Client: A single phenylalanine is the only aromatic residue at the site on my target, a fasciclin domain-containing protein from cf. Phormidesmis sp. LEGE 11477. The target sequence is: MPLPSGEFTIAEIASNSATFSTLTTALAAADLVEVLNSEGPFTVFAPTDEAFAALPAAAIETLLQPENKESLIELLTYHLVPGALPFADLRSGDVTTVEGSTIAIDVAEAVTVNSAQVISADVIASNGIIHIIDRIIIPPSDLEDDDL

My starting design is a 78-residue minibinder: MTIRRFRRVRRRLARRYFDAMGMSEVRTRAGFLEALFARLEEKYPDDPKLDRLKYRMLRRFIRYAEREYKRIEKARNQ

Backbone model:
């Protein structure tokens, strides 16, 4: 049995896992599955299906509608950080996501990303690392950032 | 935001930052954005919400790339 040693991309691991069925559906709706097969490396803070279930069912259903693709892409790319960050390398502080806003990593008794706890870490993909989180992280309001 | 405009920005940044150490995360993010913007332009060429998204993400990317370059340049001059 091969170790999860980078044989499969992040997208392949997500789509072959029962734990990430909602995430996989969301990635497909956002047209991000093929984009996540990019060379990387990336770090994904991947919410479980249980993390998604903590949201109202109507909220998930709304985000998956075609007219909300902008918001869905923002939400999903907020869970994605460029570069490989093994669990041992996580440090308290801000990290900038692919979406462009920051997430706050807090390394204490638990390791959290914003308020989501990392519950399983260092799932190694061919193009990055997956850390499993117990809640969805929500990008900040992106009001009027018009500077170039 | 067209993929043609994004690629022009990416080439300009690459020329400016080609030899700077520590820009790998910027390059990785740029590659992701290029793939994303190309996909969105192909499938949804006339969607104003997606156009605003691409513009926002590009602006944030440029700002981040410039800040990272300044940080690295300062360290290199020590």

Consultant: Its helices 3 and 4 face the target, and it is our first template. Every complex here is a model, and every binding outcome a prediction drawn from it.

Client: What about Leu33Ile? That helix 3 leucine only grazes target Val98.

Consultant: Predicted affinity is lower. Ile33 makes no lasting contact, and binder Met57 loses target Thr77, although binder Phe32 and Arg39 gain contacts. Beta-branching may disturb the helix's packing.

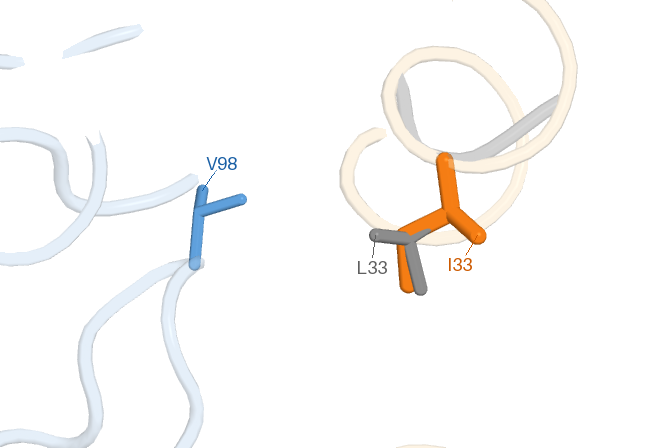
Leu33Ile beside target Val98, with the old side chain gray, the new one orange and target residues blue. In every panel, a dashed line is a polar contact in that particular model; the discussion ignores those that don't recur across predictions.

Client: And Met57Arg, in helix 4? The methionine rests on target Thr77 and Val98.

Consultant: It is expected to reduce affinity sharply, and no reliable binding arrangement emerges. Despite the acids nearby, this largely nonpolar spot probably resists burying a charge.

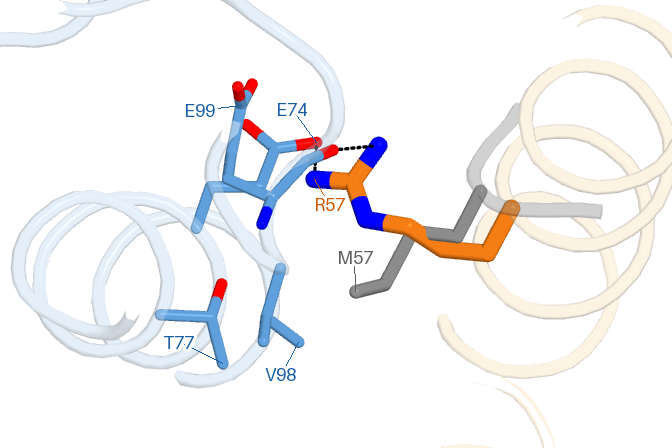
Met57Arg with target Glu74, Thr77, Val98 and Glu99.

Client: Take Ala35Met + Arg56Tyr. Ala35 brushes target Val35 and Ser38, while Arg56 forms salt bridges with target Glu70 and Glu74.

Consultant: This candidate is expected to be a weaker binder. Met35 settles against target Val35 and Ser38, but Tyr56 merely skims target Glu74, Glu99 and Ser141. Losing the bridges is a plausible cost, though neither edit is isolated.

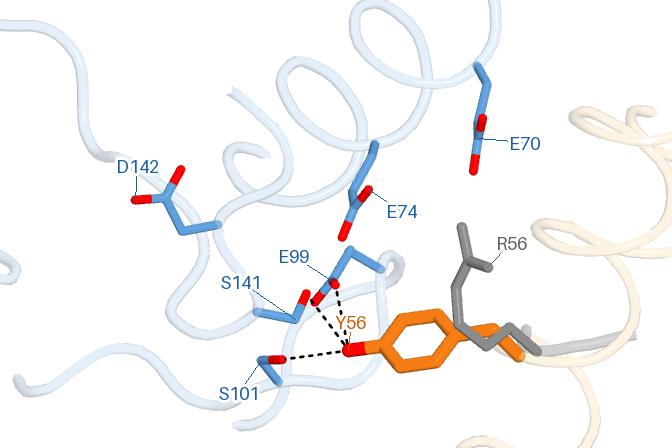
Arg56Tyr among target Glu70, Glu74, Glu99 and Ser141.

Client: How does Tyr55Leu fare? The helix 4 tyrosine lies against Leu148, the target's last residue.

Consultant: It is far inferior by the score. Leu55 finds no stable target partner. The ring may supply reach or support the binder's fold, but one terminal contact hardly explains so large a drop.

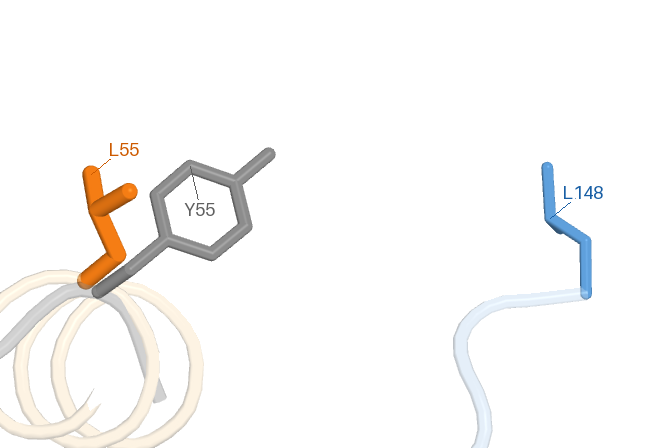
Tyr55Leu near target Leu148.

Client: What of Arg29His? In helix 3, the arginine leans on target Pro82 and Val98.

Consultant: It is expected to enhance affinity, so it enters the template. His29 keeps both contacts and hydrogen-bonds to the target's Val98 backbone, while binder Arg59 gains a bridge to target Asp145. The compact ring probably combines packing with a well-placed polar group.

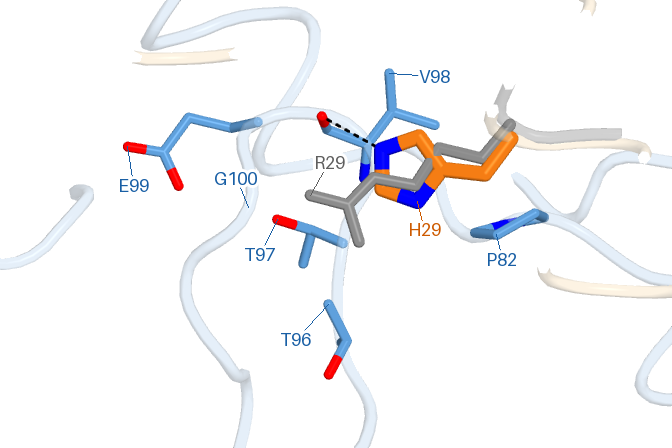
Arg29His beside target Pro82 and Val98.

Client: Consider Glu34Asp + Tyr64Phe. Binder Glu34 has no regular target partner, and Tyr64, in helix 4, touches target Thr96.

Consultant: The pair is expected to hurt. Asp34 stays off the target, Phe64 keeps the threonine contact, and binder Arg59 loses its Asp145 bridge. Aspartate's poor helix propensity could matter, but this candidate cannot separate the edits.

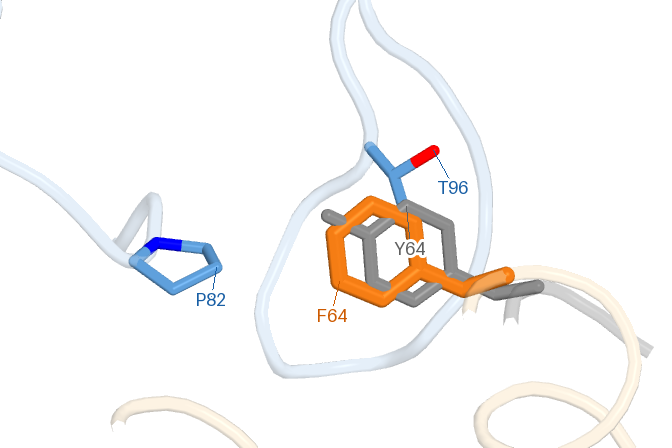
Tyr64Phe with target Pro82 and Thr96.

Client: And His29Lys + Leu50Asp? His29 has its packing and backbone bond, and Leu50 sits against target Lys69 and Glu70.

Consultant: Predicted affinity is much lower, with no trustworthy complex. Lysine gives up the ring, and aspartate replaces nonpolar packing with a negative charge beside target Glu70. Either could be responsible.

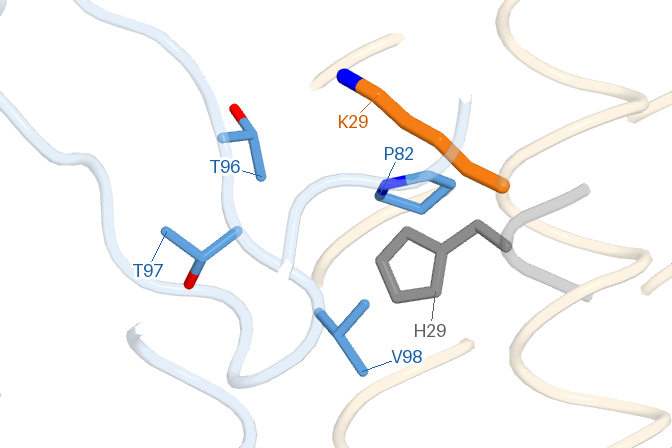
His29Lys near target Pro82, Thr96 and Val98.

Client: What about Leu36Val? This helix 3 leucine lightly touches target Leu32, Val35 and Ile73.

Consultant: It is expected to be a much weaker binder. Val36 nestles against target Leu32 and Val35, but binder Thr28 loses target Gly40 and Phe42, and binder Phe32 loses target Leu36, despite small gains elsewhere. The shorter, branched side chain may shift the helix.

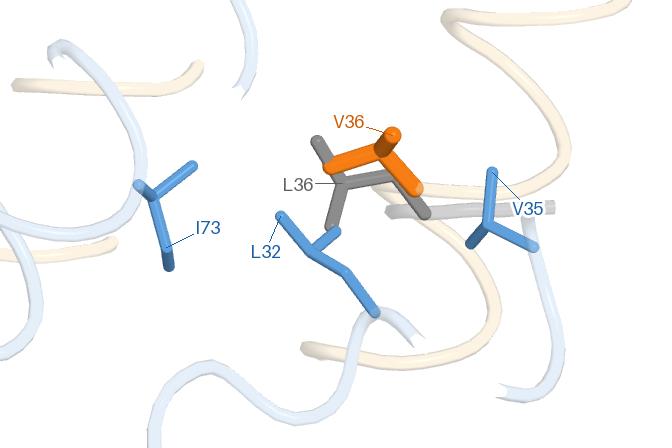
Leu36Val facing target Leu32, Val35 and Ile73.

Client: Take Leu40Tyr + Arg60Tyr. Leu40 contacts target Ile73. Arg60 bridges to target Glu74, Glu99 and Asp145, bonds to the Glu99 backbone and lies against Gly100.

Consultant: They are expected to reduce affinity greatly, and the binder cannot be placed with confidence. Bulky rings might crowd either position, and the arginine's charge is gone too.

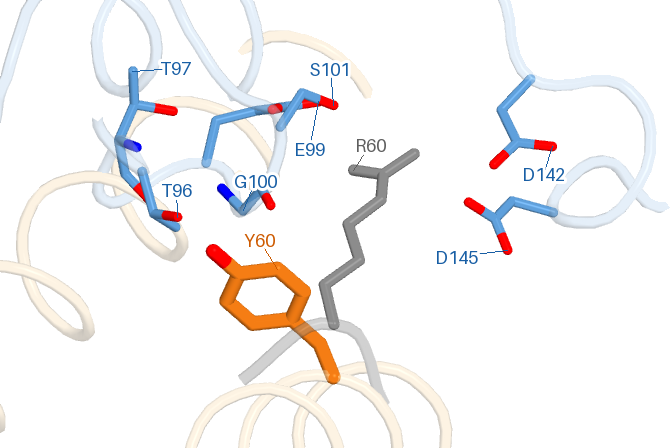
Arg60Tyr, overlaid on the template's pose, near target Glu99, Gly100 and Asp145.

Client: How about Arg39Val + Leu53Tyr? Arg39 pairs with target Glu34, and Leu53 lies across target Glu70, Ile73 and Glu74.

Consultant: The candidate is far inferior by the score, and its docking is uncertain. Valine removes a salt bridge, while tyrosine may be too large against the target's helix. Their shares are unknown.

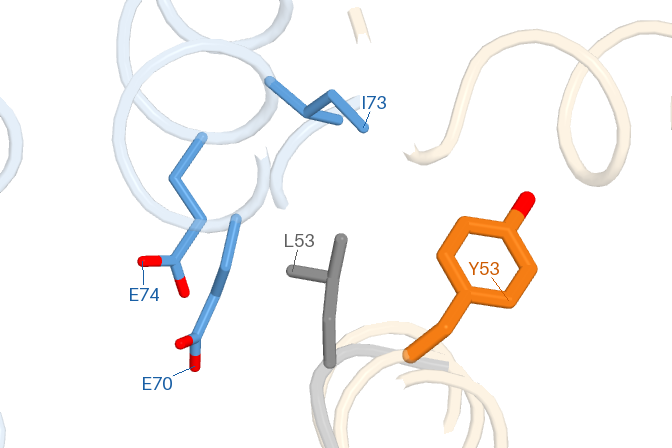
Leu53Tyr, overlaid on the template's pose, with target Glu70, Ile73 and Glu74.

Client: And Leu36Thr, at the leucine brushing target Leu32, Val35 and Ile73?

Consultant: It is expected to hurt badly. Thr36 only grazes the first two. Threonine and valine are both short and beta-branched, so leucine's reach or helix preference probably matters more than its light contacts suggest.

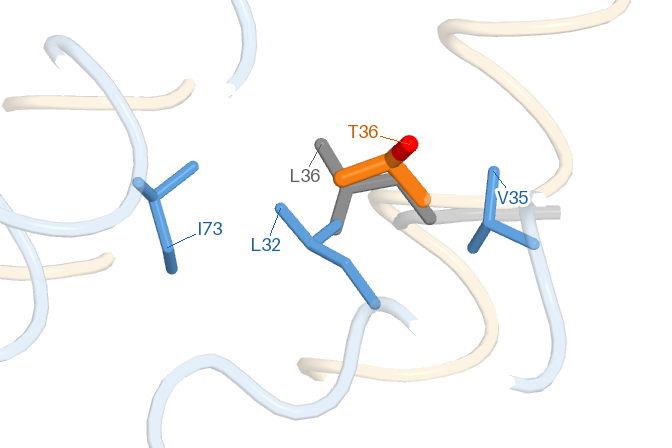
Leu36Thr beside target Leu32, Val35 and Ile73.

Client: What does Tyr64Phe do alone, where the tyrosine meets target Thr96?

Consultant: Predicted affinity is about unchanged, and the template stays. Phe64 holds that contact, so the hydroxyl seems dispensable. Binder Arg59 loses its Asp145 bridge and Arg60 its backbone bond, without evident cost. This points to Glu34Asp as the earlier pair's liability.

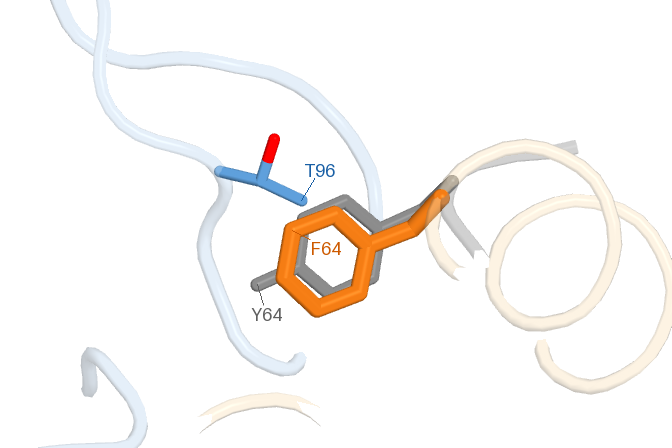
Tyr64Phe against target Thr96.

Client: Consider Phe32Leu + Arg60Ser. Binder Phe32 spans target Val35, Leu36, Phe42, Thr77, Leu80 and Val98, and Arg60 bridges to the acids.

Consultant: The candidate is roughly level by the score and is not adopted. Binder Leu32 keeps only target Phe42, and Ser60 only target Gly100. Binder Leu36 gains target Ile73 and Met57 gains target Glu99, while other contacts lapse. The contacts don't explain such tolerance, but neither original side chain appears indispensable.

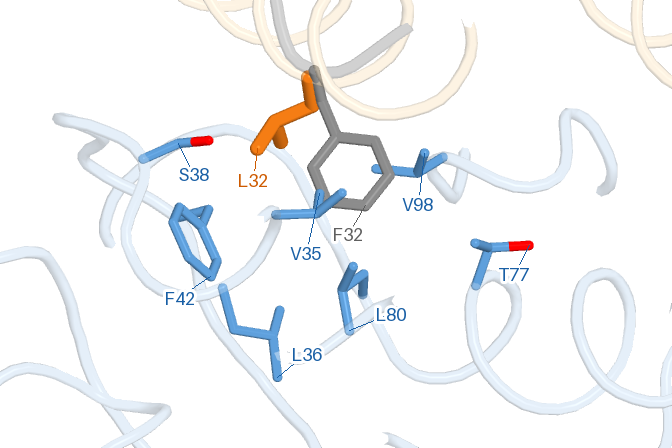
Phe32Leu among target Val35, Leu36, Phe42, Thr77, Leu80 and Val98.

Client: And Phe32Arg + Arg59Lys? Phe32 covers that same patch, and Arg59 pairs with target Asp145.

Consultant: Predicted affinity is far lower, with no dependable pose. Lysine preserves the charge at 59, so I suspect the arginine, which would put a charge into a hydrophobic patch.

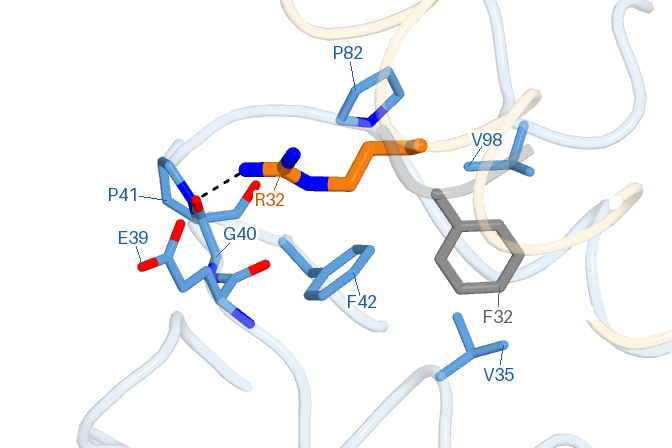
Phe32Arg near target Val35, Phe42, Pro82 and Val98.

Client: What about Tyr64Phe + Ala65Val? Tyr64 touches target Thr96, and Ala65 makes no consistent target contact.

Consultant: This is expected to help, and both edits join His29 in the template. Phe64 still meets Thr96, and Val65 stays off the target. Since Tyr64Phe alone is neutral, Val65 or the combination seems responsible, perhaps through packing within the binder; the contacts offer no explanation.

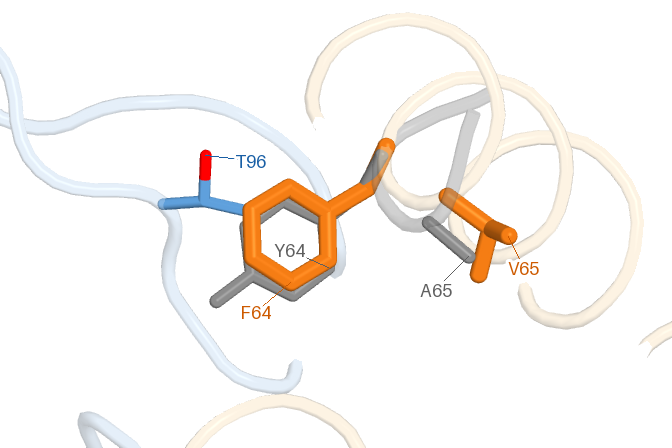
Tyr64Phe + Ala65Val near target Thr96.

Client: Take Phe32Arg + Phe64Trp. Phe32 covers its patch, now including target Leu32, and Phe64 rests on target Thr96.

Consultant: The pair is expected to reduce affinity steeply, and no convincing complex forms. Both candidates with Arg32 behave this way, which strengthens the case against burying it. Tryptophan's own effect remains unknown.

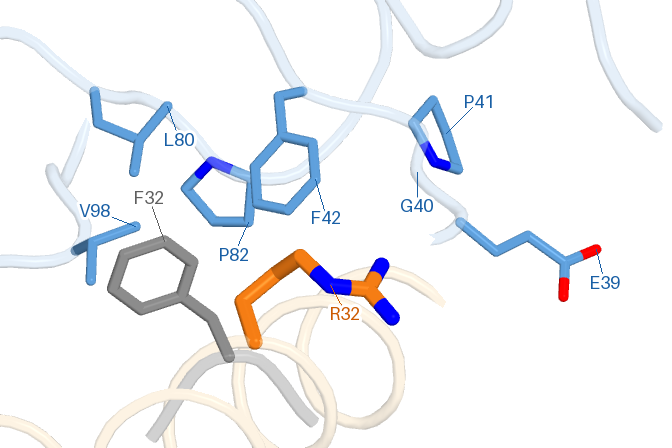
Phe32Arg with target Phe42, Leu80, Pro82 and Val98.

Client: And Tyr44Asp, in the loop between helices 3 and 4? The tyrosine hydrogen-bonds to target Asp31 and lies against target Lys69.

Consultant: Predicted affinity is much the same, so the template stands. Asp44 forms a salt bridge with Lys69 but sits close to the like-charged Asp31, and these may cancel. Binder Arg67 also gains a hydrogen bond to target Thr96.

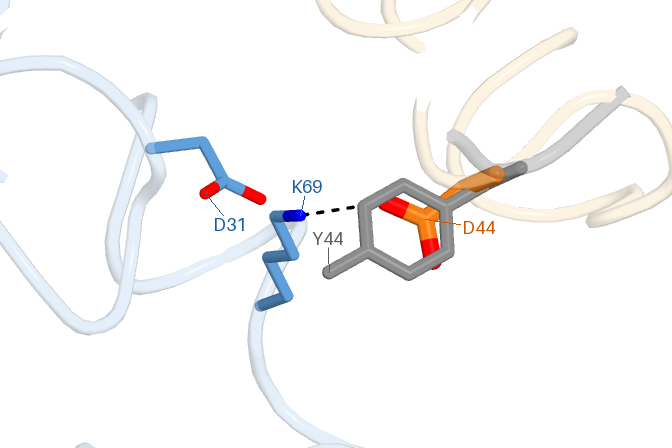
Tyr44Asp with target Asp31 and Lys69.

Client: Which design is best overall?

Consultant: The one carrying Arg29His + Tyr64Phe + Ala65Val. It is expected to be a much stronger binder than the start, and its interface is modelled with confidence: MTIRRFRRVRRRLARRYFDAMGMSEVRTHAGFLEALFARLEEKYPDDPKLDRLKYRMLRRFIRFVEREYKRIEKARNQ

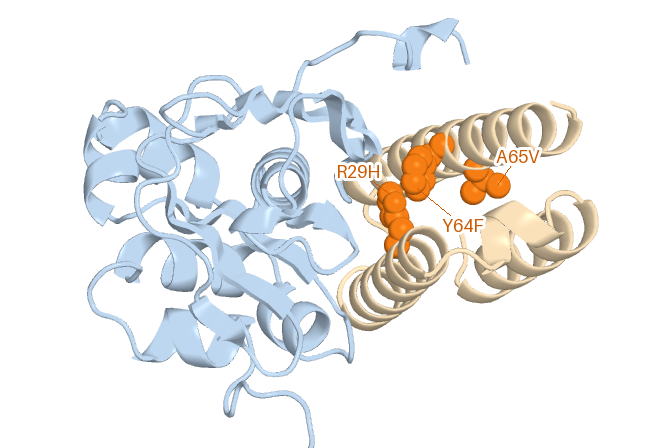
The final complex, with the target pale blue, the binder pale orange and side chains differing from the start as orange spheres.

Client: So what does this target want?

Consultant: The predictions favor a hydrophobic center ringed by positive charges. Binder position 32 suits a nonpolar side chain against target Phe42 and its neighbors, with Thr28 alongside, Leu36 nearby and Met57 over target Thr77 and Val98. Histidine at 29 adds a bond to the target's Val98 backbone. Binder leucines 40, 50 and 53 line the target's helix from Lys69 to Glu74, though they change only in paired edits.

Around that, binder Arg39 and Lys43 meet target Asp31, and Arg56 and Arg60 meet target Glu70, Glu74 and Glu99, although position 60 tolerates serine alongside Phe32Leu. The models also favor keeping Tyr55, and placing Phe64 on target Thr96 with Val65 beside it. They argue against arginine at 32 or 57, beta-branching at 33 or 36 and, less certainly, aspartate at 34 or 50 and tyrosine in place of the interface leucines and arginines.